Target, a phage tail assembly protein from Negativicutes: MKEKENELVNAEIVDQENILHLTTPLPNGQTEIYFDFAKLNGYALLACMSQAKKKDKLMTVPALSMEYQAMVAAAAAKMKYDDILNLSGPDFMAACLKAQNFLLPKEP

Starting design, a minibinder of 66 residues: SPPTEADLWMAELYAYFRLYQQYRNPQILKNLRRAMNWFERRYPDDPDAMAQLARLRREVAEAAAQ

Predicted complex (target, then binder):
Amino acid sequence: MKEKENELVNAEIVDQENILHLTTPLPNGQTEIYFDFAKLNGYALLACMSQAKKKDKLMTVPALSMEYQAMVAAAAAKMKYDDILNLSGPDFMAACLKAQNFLLPKEP
Amino acid sequence: SPPTEADLWMAELYAYFRLYQQYRNPQILKNLRRAMNWFERRYPDDPDAMAQLARLRREVAEAAAQ
């Protein structure tokens, strides 16, 4: 009983935080994108920030920048930035929101 | 006088709020509220920043009620 409840909660947390269920499959037929945000270290995040600042010159708070969110999403998925930008509008927004969830400080 | 760090952050919060108004995605609203709470923890003793935050919270609540 308790192990099943923990497994269901953990699966829902992973689904909400790390898995995008695509509304439009990728060209290869893939229907999900997995974002391994926890694998990203400071070097990866700073590289994303450097690239994002070239495209979003008004960026002040990186966690609020869609360019930075898209760069971080691409890095976490081991995809090219252009592959994230080529997602459908709703899927692109969902990918950016997954990254933003990772980037914002956790609530106390 | 030049904008403070808090002024620049508030401008970016308003830009993000306009994104919520355009798309009406509940996850954007959730993250906007998280970002407003983060701003509050960052500048709790800045009365001008807190006044701006109070105004944004009212605008967000009004928009969310539509």

The site on the target combines helical residues (A63, L64, M66, M93, L97, Q100 and N101) with two loop segments, L58 to V61 and L104 to P108. The binder's helix 1 lies against target T60, V61, L64 and Q100, while its helix 2 follows the target from L97 to P108.

The structures and all effects on binding are computed predictions, not measurements. Each step makes one swap in the reference, the best design so far, and a swap is carried forward only if it improves predicted binding.

Problem: In helix 2, binder N37 forms a hydrogen bond with target E107. What does N37R do?

Solution: Predicted binding is greatly reduced, and no reliable bound arrangement emerges. Arginine might seem a natural partner for glutamate, but its much longer side chain may not suit a spacing that asparagine already bridges.

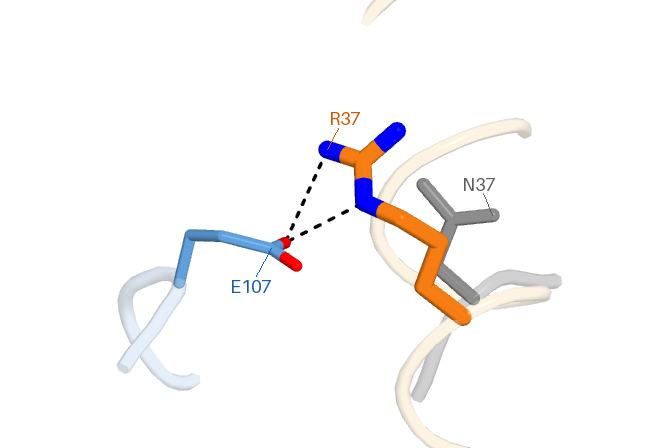
N37R beside target E107, with the old side chain in gray, the new one in orange and the target in blue. These views use one predicted model apiece and draw its polar contacts as dashes; the discussion ignores those that don't recur across predictions.

Problem: Binder Q27, also in helix 2, rests against target L97. How does Q27R fare?

Solution: The swap sharply reduces predicted binding and leaves the binder's placement uncertain. A larger, charged side chain is perhaps harder to accommodate beside the hydrophobic leucine than neutral glutamine is.

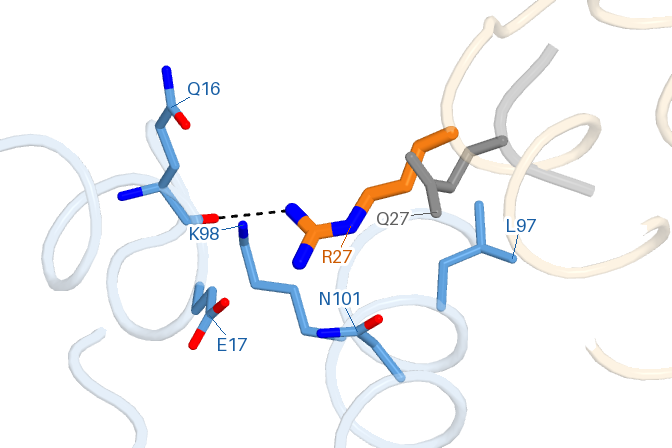
Q27R with target Q16, E17, L97, K98 and N101.

Problem: In helix 1, binder E12 lies against target T60 and V61 and hydrogen bonds to their backbone. What follows from E12M?

Solution: There is a large reduction in predicted binding, with no well-defined complex. Methionine can supply packing but lacks the carboxylate that accepts hydrogen bonds from backbone amides, which suggests that those bonds anchor the binder to this loop.

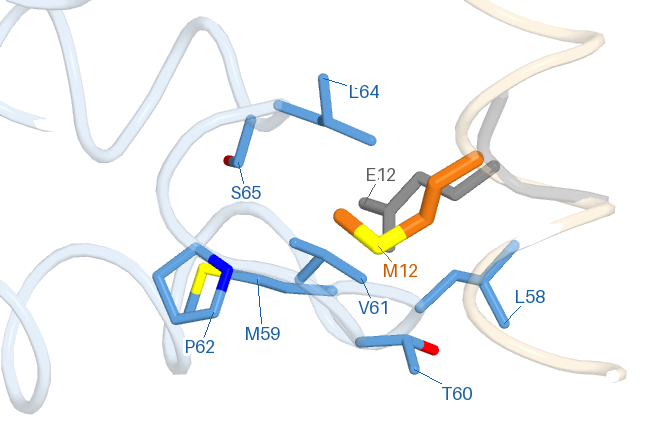
E12M overlaid on the reference pose, with target L58 to P62, L64 and S65.

Problem: Binder Y23, in helix 1, has no consistent contact with the target. What is the effect of Y23F?

Solution: Predicted binding is improved, and this variant becomes the reference. F23 now sits against target M93. Removing the hydroxyl probably makes the ring a better neighbor for the nonpolar methionine, since there is no longer a polar group to draw out of water.

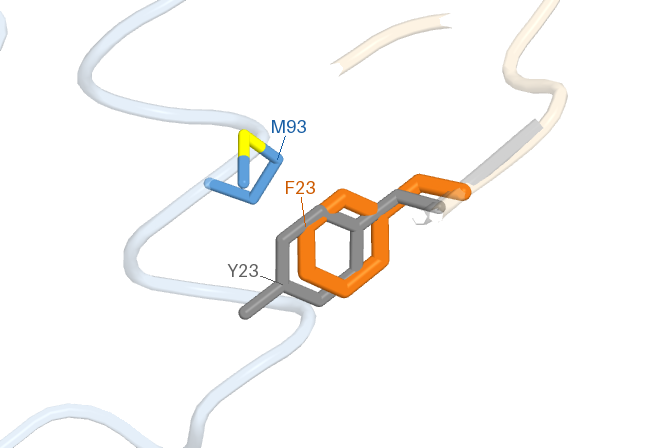
Y23F beside target M93.

Problem: Binder W9, in helix 1, touches target V61. How does W9I compare with the reference?

Solution: Predicted binding is reduced. I9 touches both T60 and V61 of the target, but binder E12 loses its packing against V61, and binder W38 its contact with target L104. The smaller, branched side chain may change how the binder sits, loosening contacts on both helices.

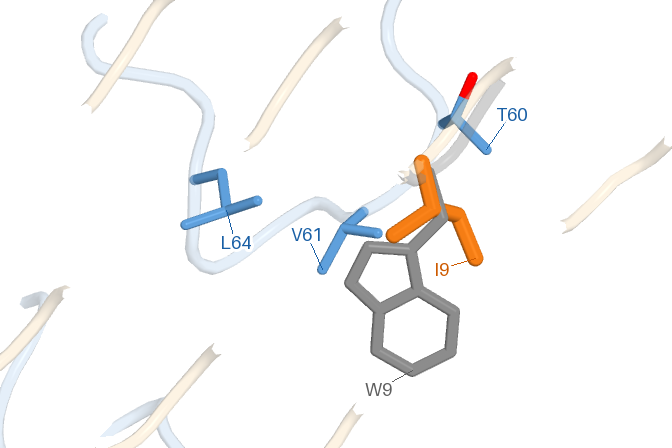
W9I with target T60, V61 and L64.

Problem: In helix 2, binder R34 hydrogen bonds to the backbone of target N101, L104 and P105 and to the N101 side chain. It also touches target L104 and E107, and lies near the like charge of target K106. What happens with R34E?

Solution: Predicted binding is severely reduced, and the binder cannot be placed with confidence. Glutamate would remove any repulsion from K106, but it cannot donate hydrogen bonds to backbone carbonyls. That network probably matters much more than the nearby charge.

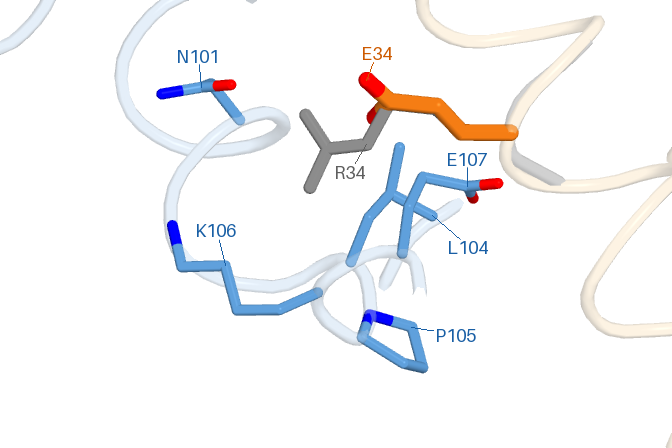
R34E overlaid on the reference pose, with target N101 and L104 to E107.

Problem: Binder W38, in helix 2, contacts target V61, L104 and P105. What does W38L do?

Solution: It greatly reduces predicted binding, leaving no dependable picture of the complex. Leucine is still hydrophobic, but is likely too small to span both target loops as tryptophan does.

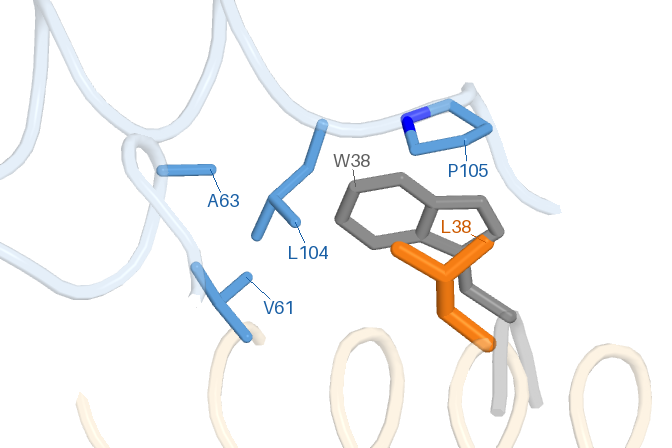
W38L among target V61, A63, L104 and P105.

Problem: Binder W38, with the same three nonpolar partners, is next swapped for another aromatic residue. How does W38Y fare?

Solution: Here too predicted binding is much reduced, and the binding mode is unresolved. Aromatic character alone seems insufficient: tyrosine offers less surface than the fused rings of tryptophan and brings a hydroxyl to a nonpolar patch.

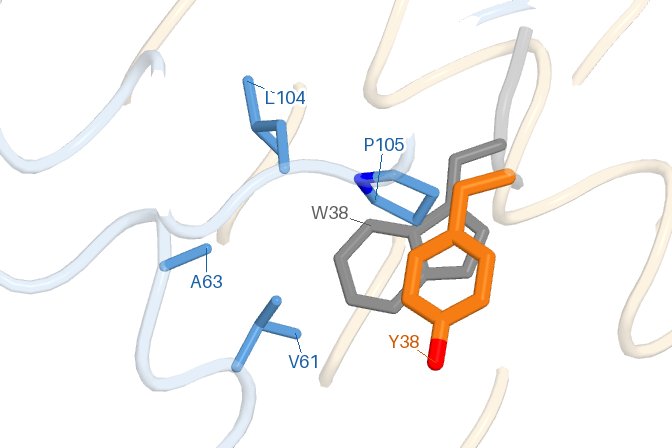
W38Y among target V61, A63, L104 and P105.

Problem: In helix 2, binder N31 hydrogen bonds to target Q100 and fits against both Q100 and L104. What is the effect of N31W?

Solution: Predicted binding is steeply reduced, with no convincing bound position. Tryptophan is probably too bulky for this spot and cannot reproduce the hydrogen-bond geometry of the small amide.

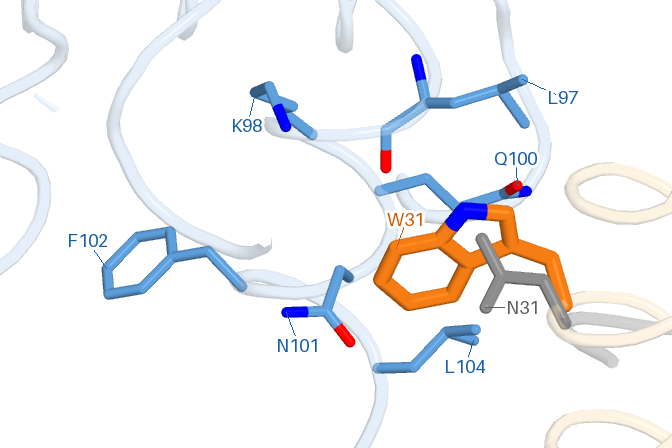
N31W overlaid on the reference pose, with target L97, K98, Q100, N101, F102 and L104.

Problem: Binder R34 holds the target backbone at N101, L104 and P105 while lying against L104 and E107. What follows from R34I?

Solution: The result is a large reduction in predicted binding and an ill-defined complex. Isoleucine could in principle pack against target L104, but that apparently cannot replace the reach and hydrogen bonds of arginine.

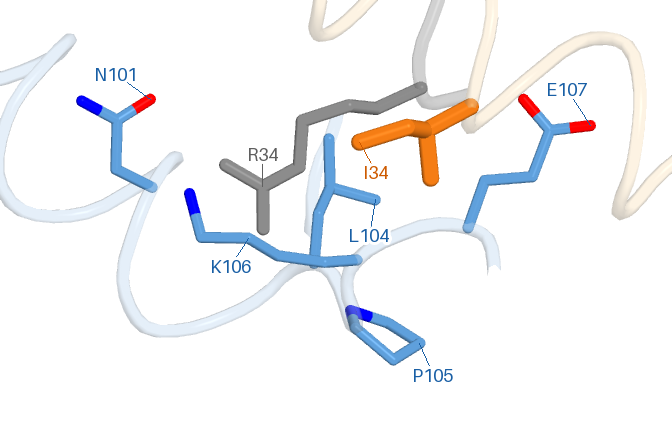
R34I with target N101 and L104 to E107.

Problem: In helix 1, binder L13 meets target L64. What happens with L13Y?

Solution: Predicted binding is strongly reduced, and the binder has no clear placement. The contact between the two leucines may leave too little room for a longer, rigid ring with a polar tip.

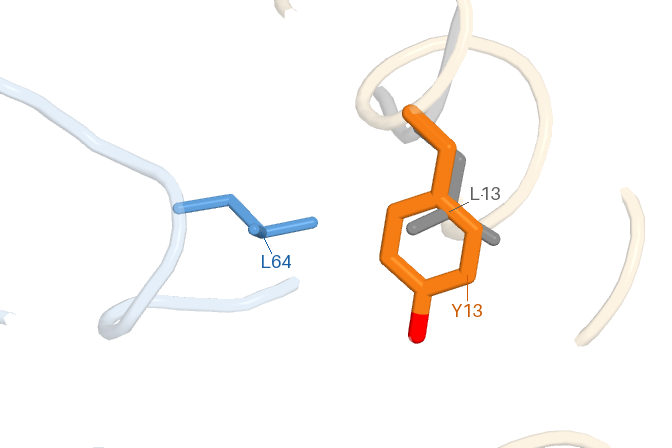
L13Y overlaid on the reference pose, beside target L64.

Problem: Binder N31 sits against target Q100 and L104, with a hydrogen bond to the former. How does N31F compare?

Solution: This swap also greatly reduces predicted binding and gives no trustworthy arrangement. The phenyl ring cannot keep the hydrogen bond. Together with N31W, the result suggests that the position calls for a small polar side chain.

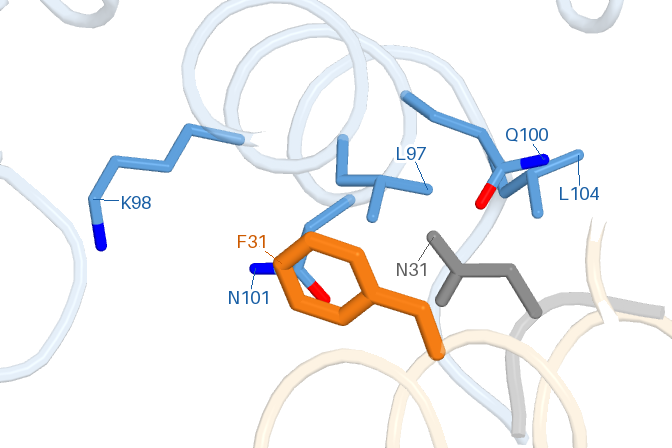
N31F with target L97, K98, Q100, N101 and L104.

Problem: Binder R41, in helix 2, leans on target P108. What does R41W do?

Solution: Predicted binding is sharply reduced, although W41 still touches P108. Binder R34 shifts its contact from target E107 to K106, and binder W38 gains contact with E107 and a hydrogen bond to the target P105 backbone. Meanwhile binder N37 loses its bond to E107, and binder N31 its contact with target L104. The bulky ring may push the loop into a less favorable fit.

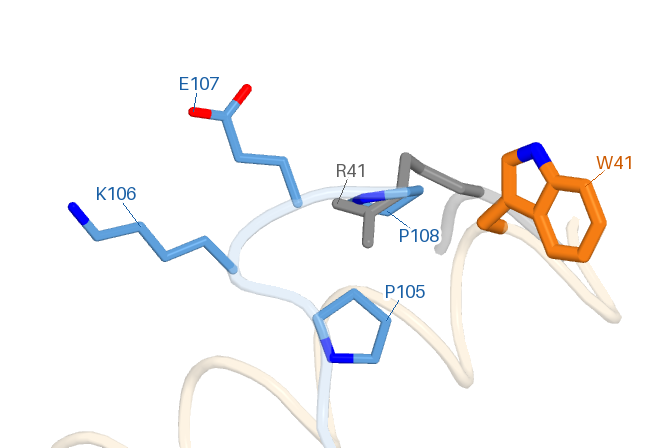
R41W with target P105 to P108.

Problem: Binder R34 makes its several hydrogen bonds to target N101, L104 and P105. What is the effect of R34V?

Solution: Once more predicted binding is heavily reduced, with the binder's position left in doubt. Valine, isoleucine and glutamate all lack arginine's length and its hydrogen-bond donors, which is the likeliest explanation common to the three.

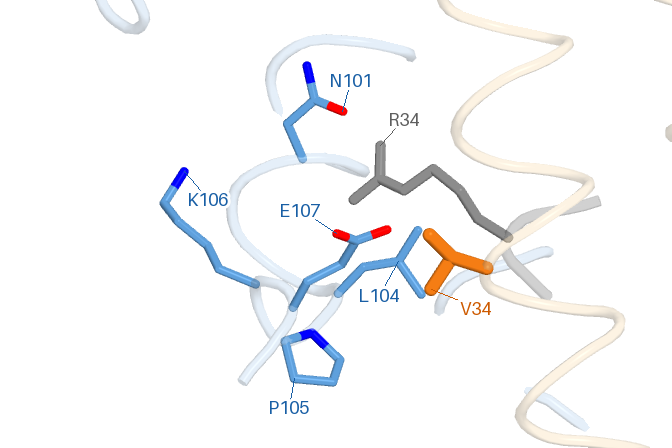
R34V with target N101 and L104 to E107.

Problem: Early in helix 1, binder L8 touches target T60. How does L8K fare?

Solution: The swap improves predicted binding and joins Y23F in the reference. K8 keeps the contact with T60, while binder E12 gains a further hydrogen bond to T60 and stops packing against target V61. Lysine may suit this polar edge because its carbon chain can lie on threonine while its charged tip stays in water.

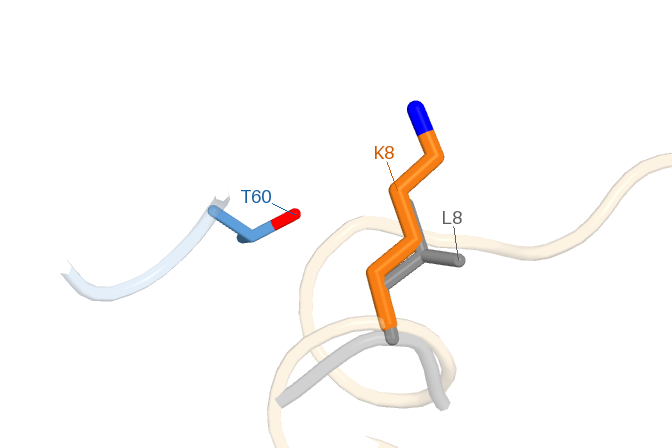
L8K beside target T60.

Problem: In helix 1, binder Y16 contacts target L64 and Q100 and hydrogen bonds to Q100. What follows from Y16L?

Solution: Predicted binding is improved, so the reference now carries Y16L as well. L16 only grazes L64 and Q100. Binder E12 gains contact with target L64, and binder N31 a hydrogen bond to the target L97 backbone. E12 also loses its added bond to target T60, and binder L19 its contact with target M66. The smaller residue may let its neighbors settle better, though the contacts alone do not clearly explain the gain.

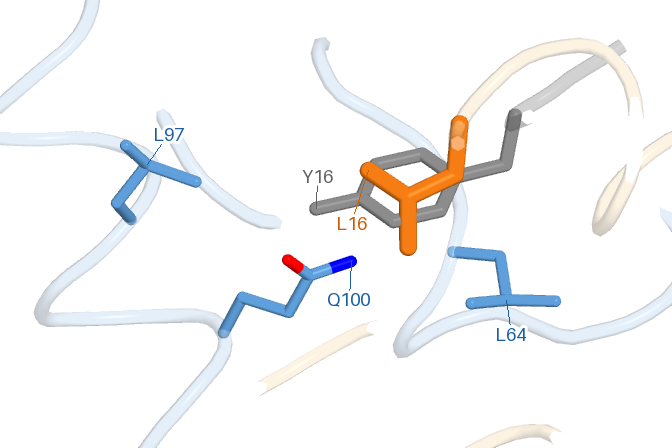
Y16L with target L64, L97 and Q100.

Problem: Binder R41 still rests on target P108. What happens when R41W is made with binder K8 and L16 in place?

Solution: Predicted binding is again greatly reduced. W41 keeps the P108 contact, and binder R34 and W38 gain the same contacts as before. This time R34 loses its packing against target L104 and its bond to the P105 backbone, and binder L13 parts from target L64. In both settings, tryptophan seems to disturb the hold on the loop.

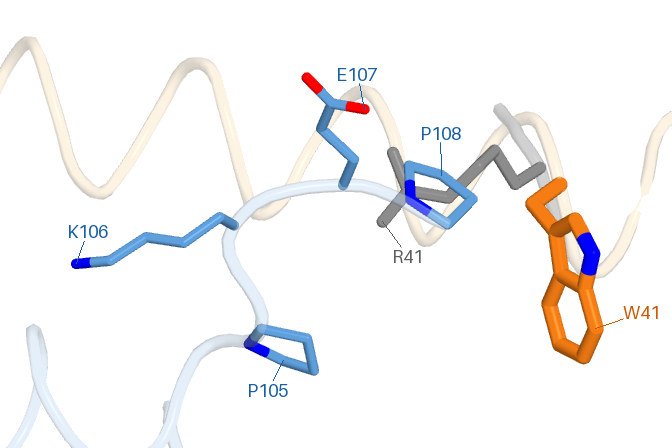
R41W alongside target P105, K106, E107 and P108.

Problem: In this reference, binder W38 still spans target V61, L104 and P105. What does W38L do here?

Solution: A large reduction in predicted binding follows. L38 reaches only P105, and binder E12, L13 and R41 lose their packing against target T60, L64 and P108, respectively. This supports the idea that the broad tryptophan ring steadies the binder across both loops.

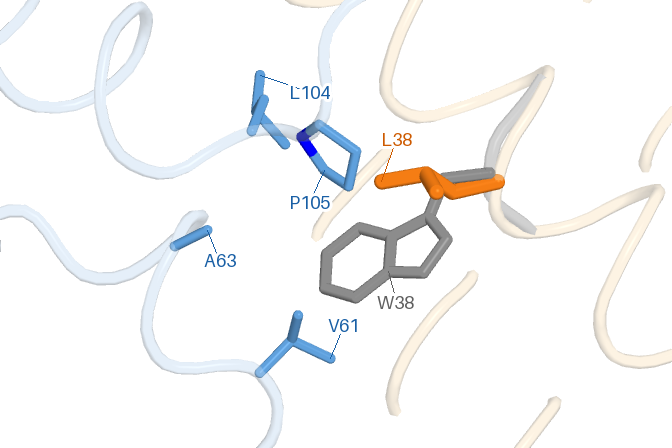
W38L alongside target V61, A63, L104 and P105.

The best design of the series carries L8K, Y16L and Y23F. Its predicted binding is greatly improved over the start, and its interface is modelled with confidence.

Final design: SPPTEADKWMAELYALFRLYQQFRNPQILKNLRRAMNWFERRYPDDPDAMAQLARLRREVAEAAAQ

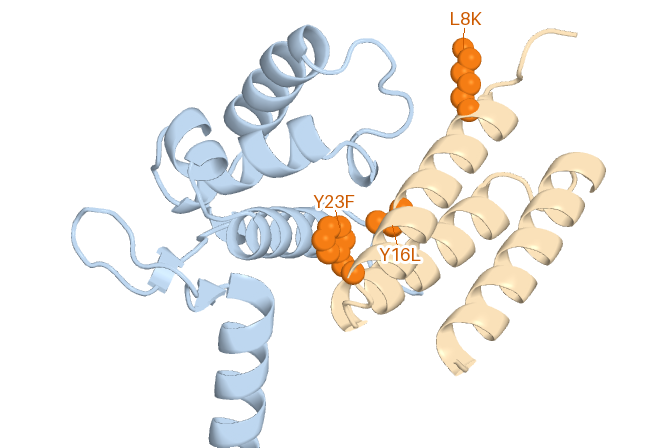
The whole final complex, with the target in pale blue, the binder in pale orange and the side chains changed by L8K, Y16L and Y23F as orange spheres.

The predictions favor a binder that holds the backbone of both target loops with hydrogen bonds: a carboxylate at binder position 12 for target T60 and V61, and arginine at 34 for target N101, L104 and P105. They also favor small amides at binder positions 31 and 37, facing target Q100 and E107, and neutral glutamine at 27 against target L97.

For packing, the preferred binder residues are tryptophan at 38 to bridge the loops, tryptophan at 9 on target V61, leucine at 13 on target L64 and phenylalanine at 23 on target M93. Lysine is preferred to leucine at binder position 8, and leucine to tyrosine at 16.

The predictions argue against removing the binder's hydrogen-bonding groups at 12 or 34, shrinking 9 or 38, placing aromatic bulk at 13, 31 or 41, and introducing arginine at 27 or 37. On this target, matching a nearby charge appears to count for less than preserving the shape and hydrogen bonds that fit the loops.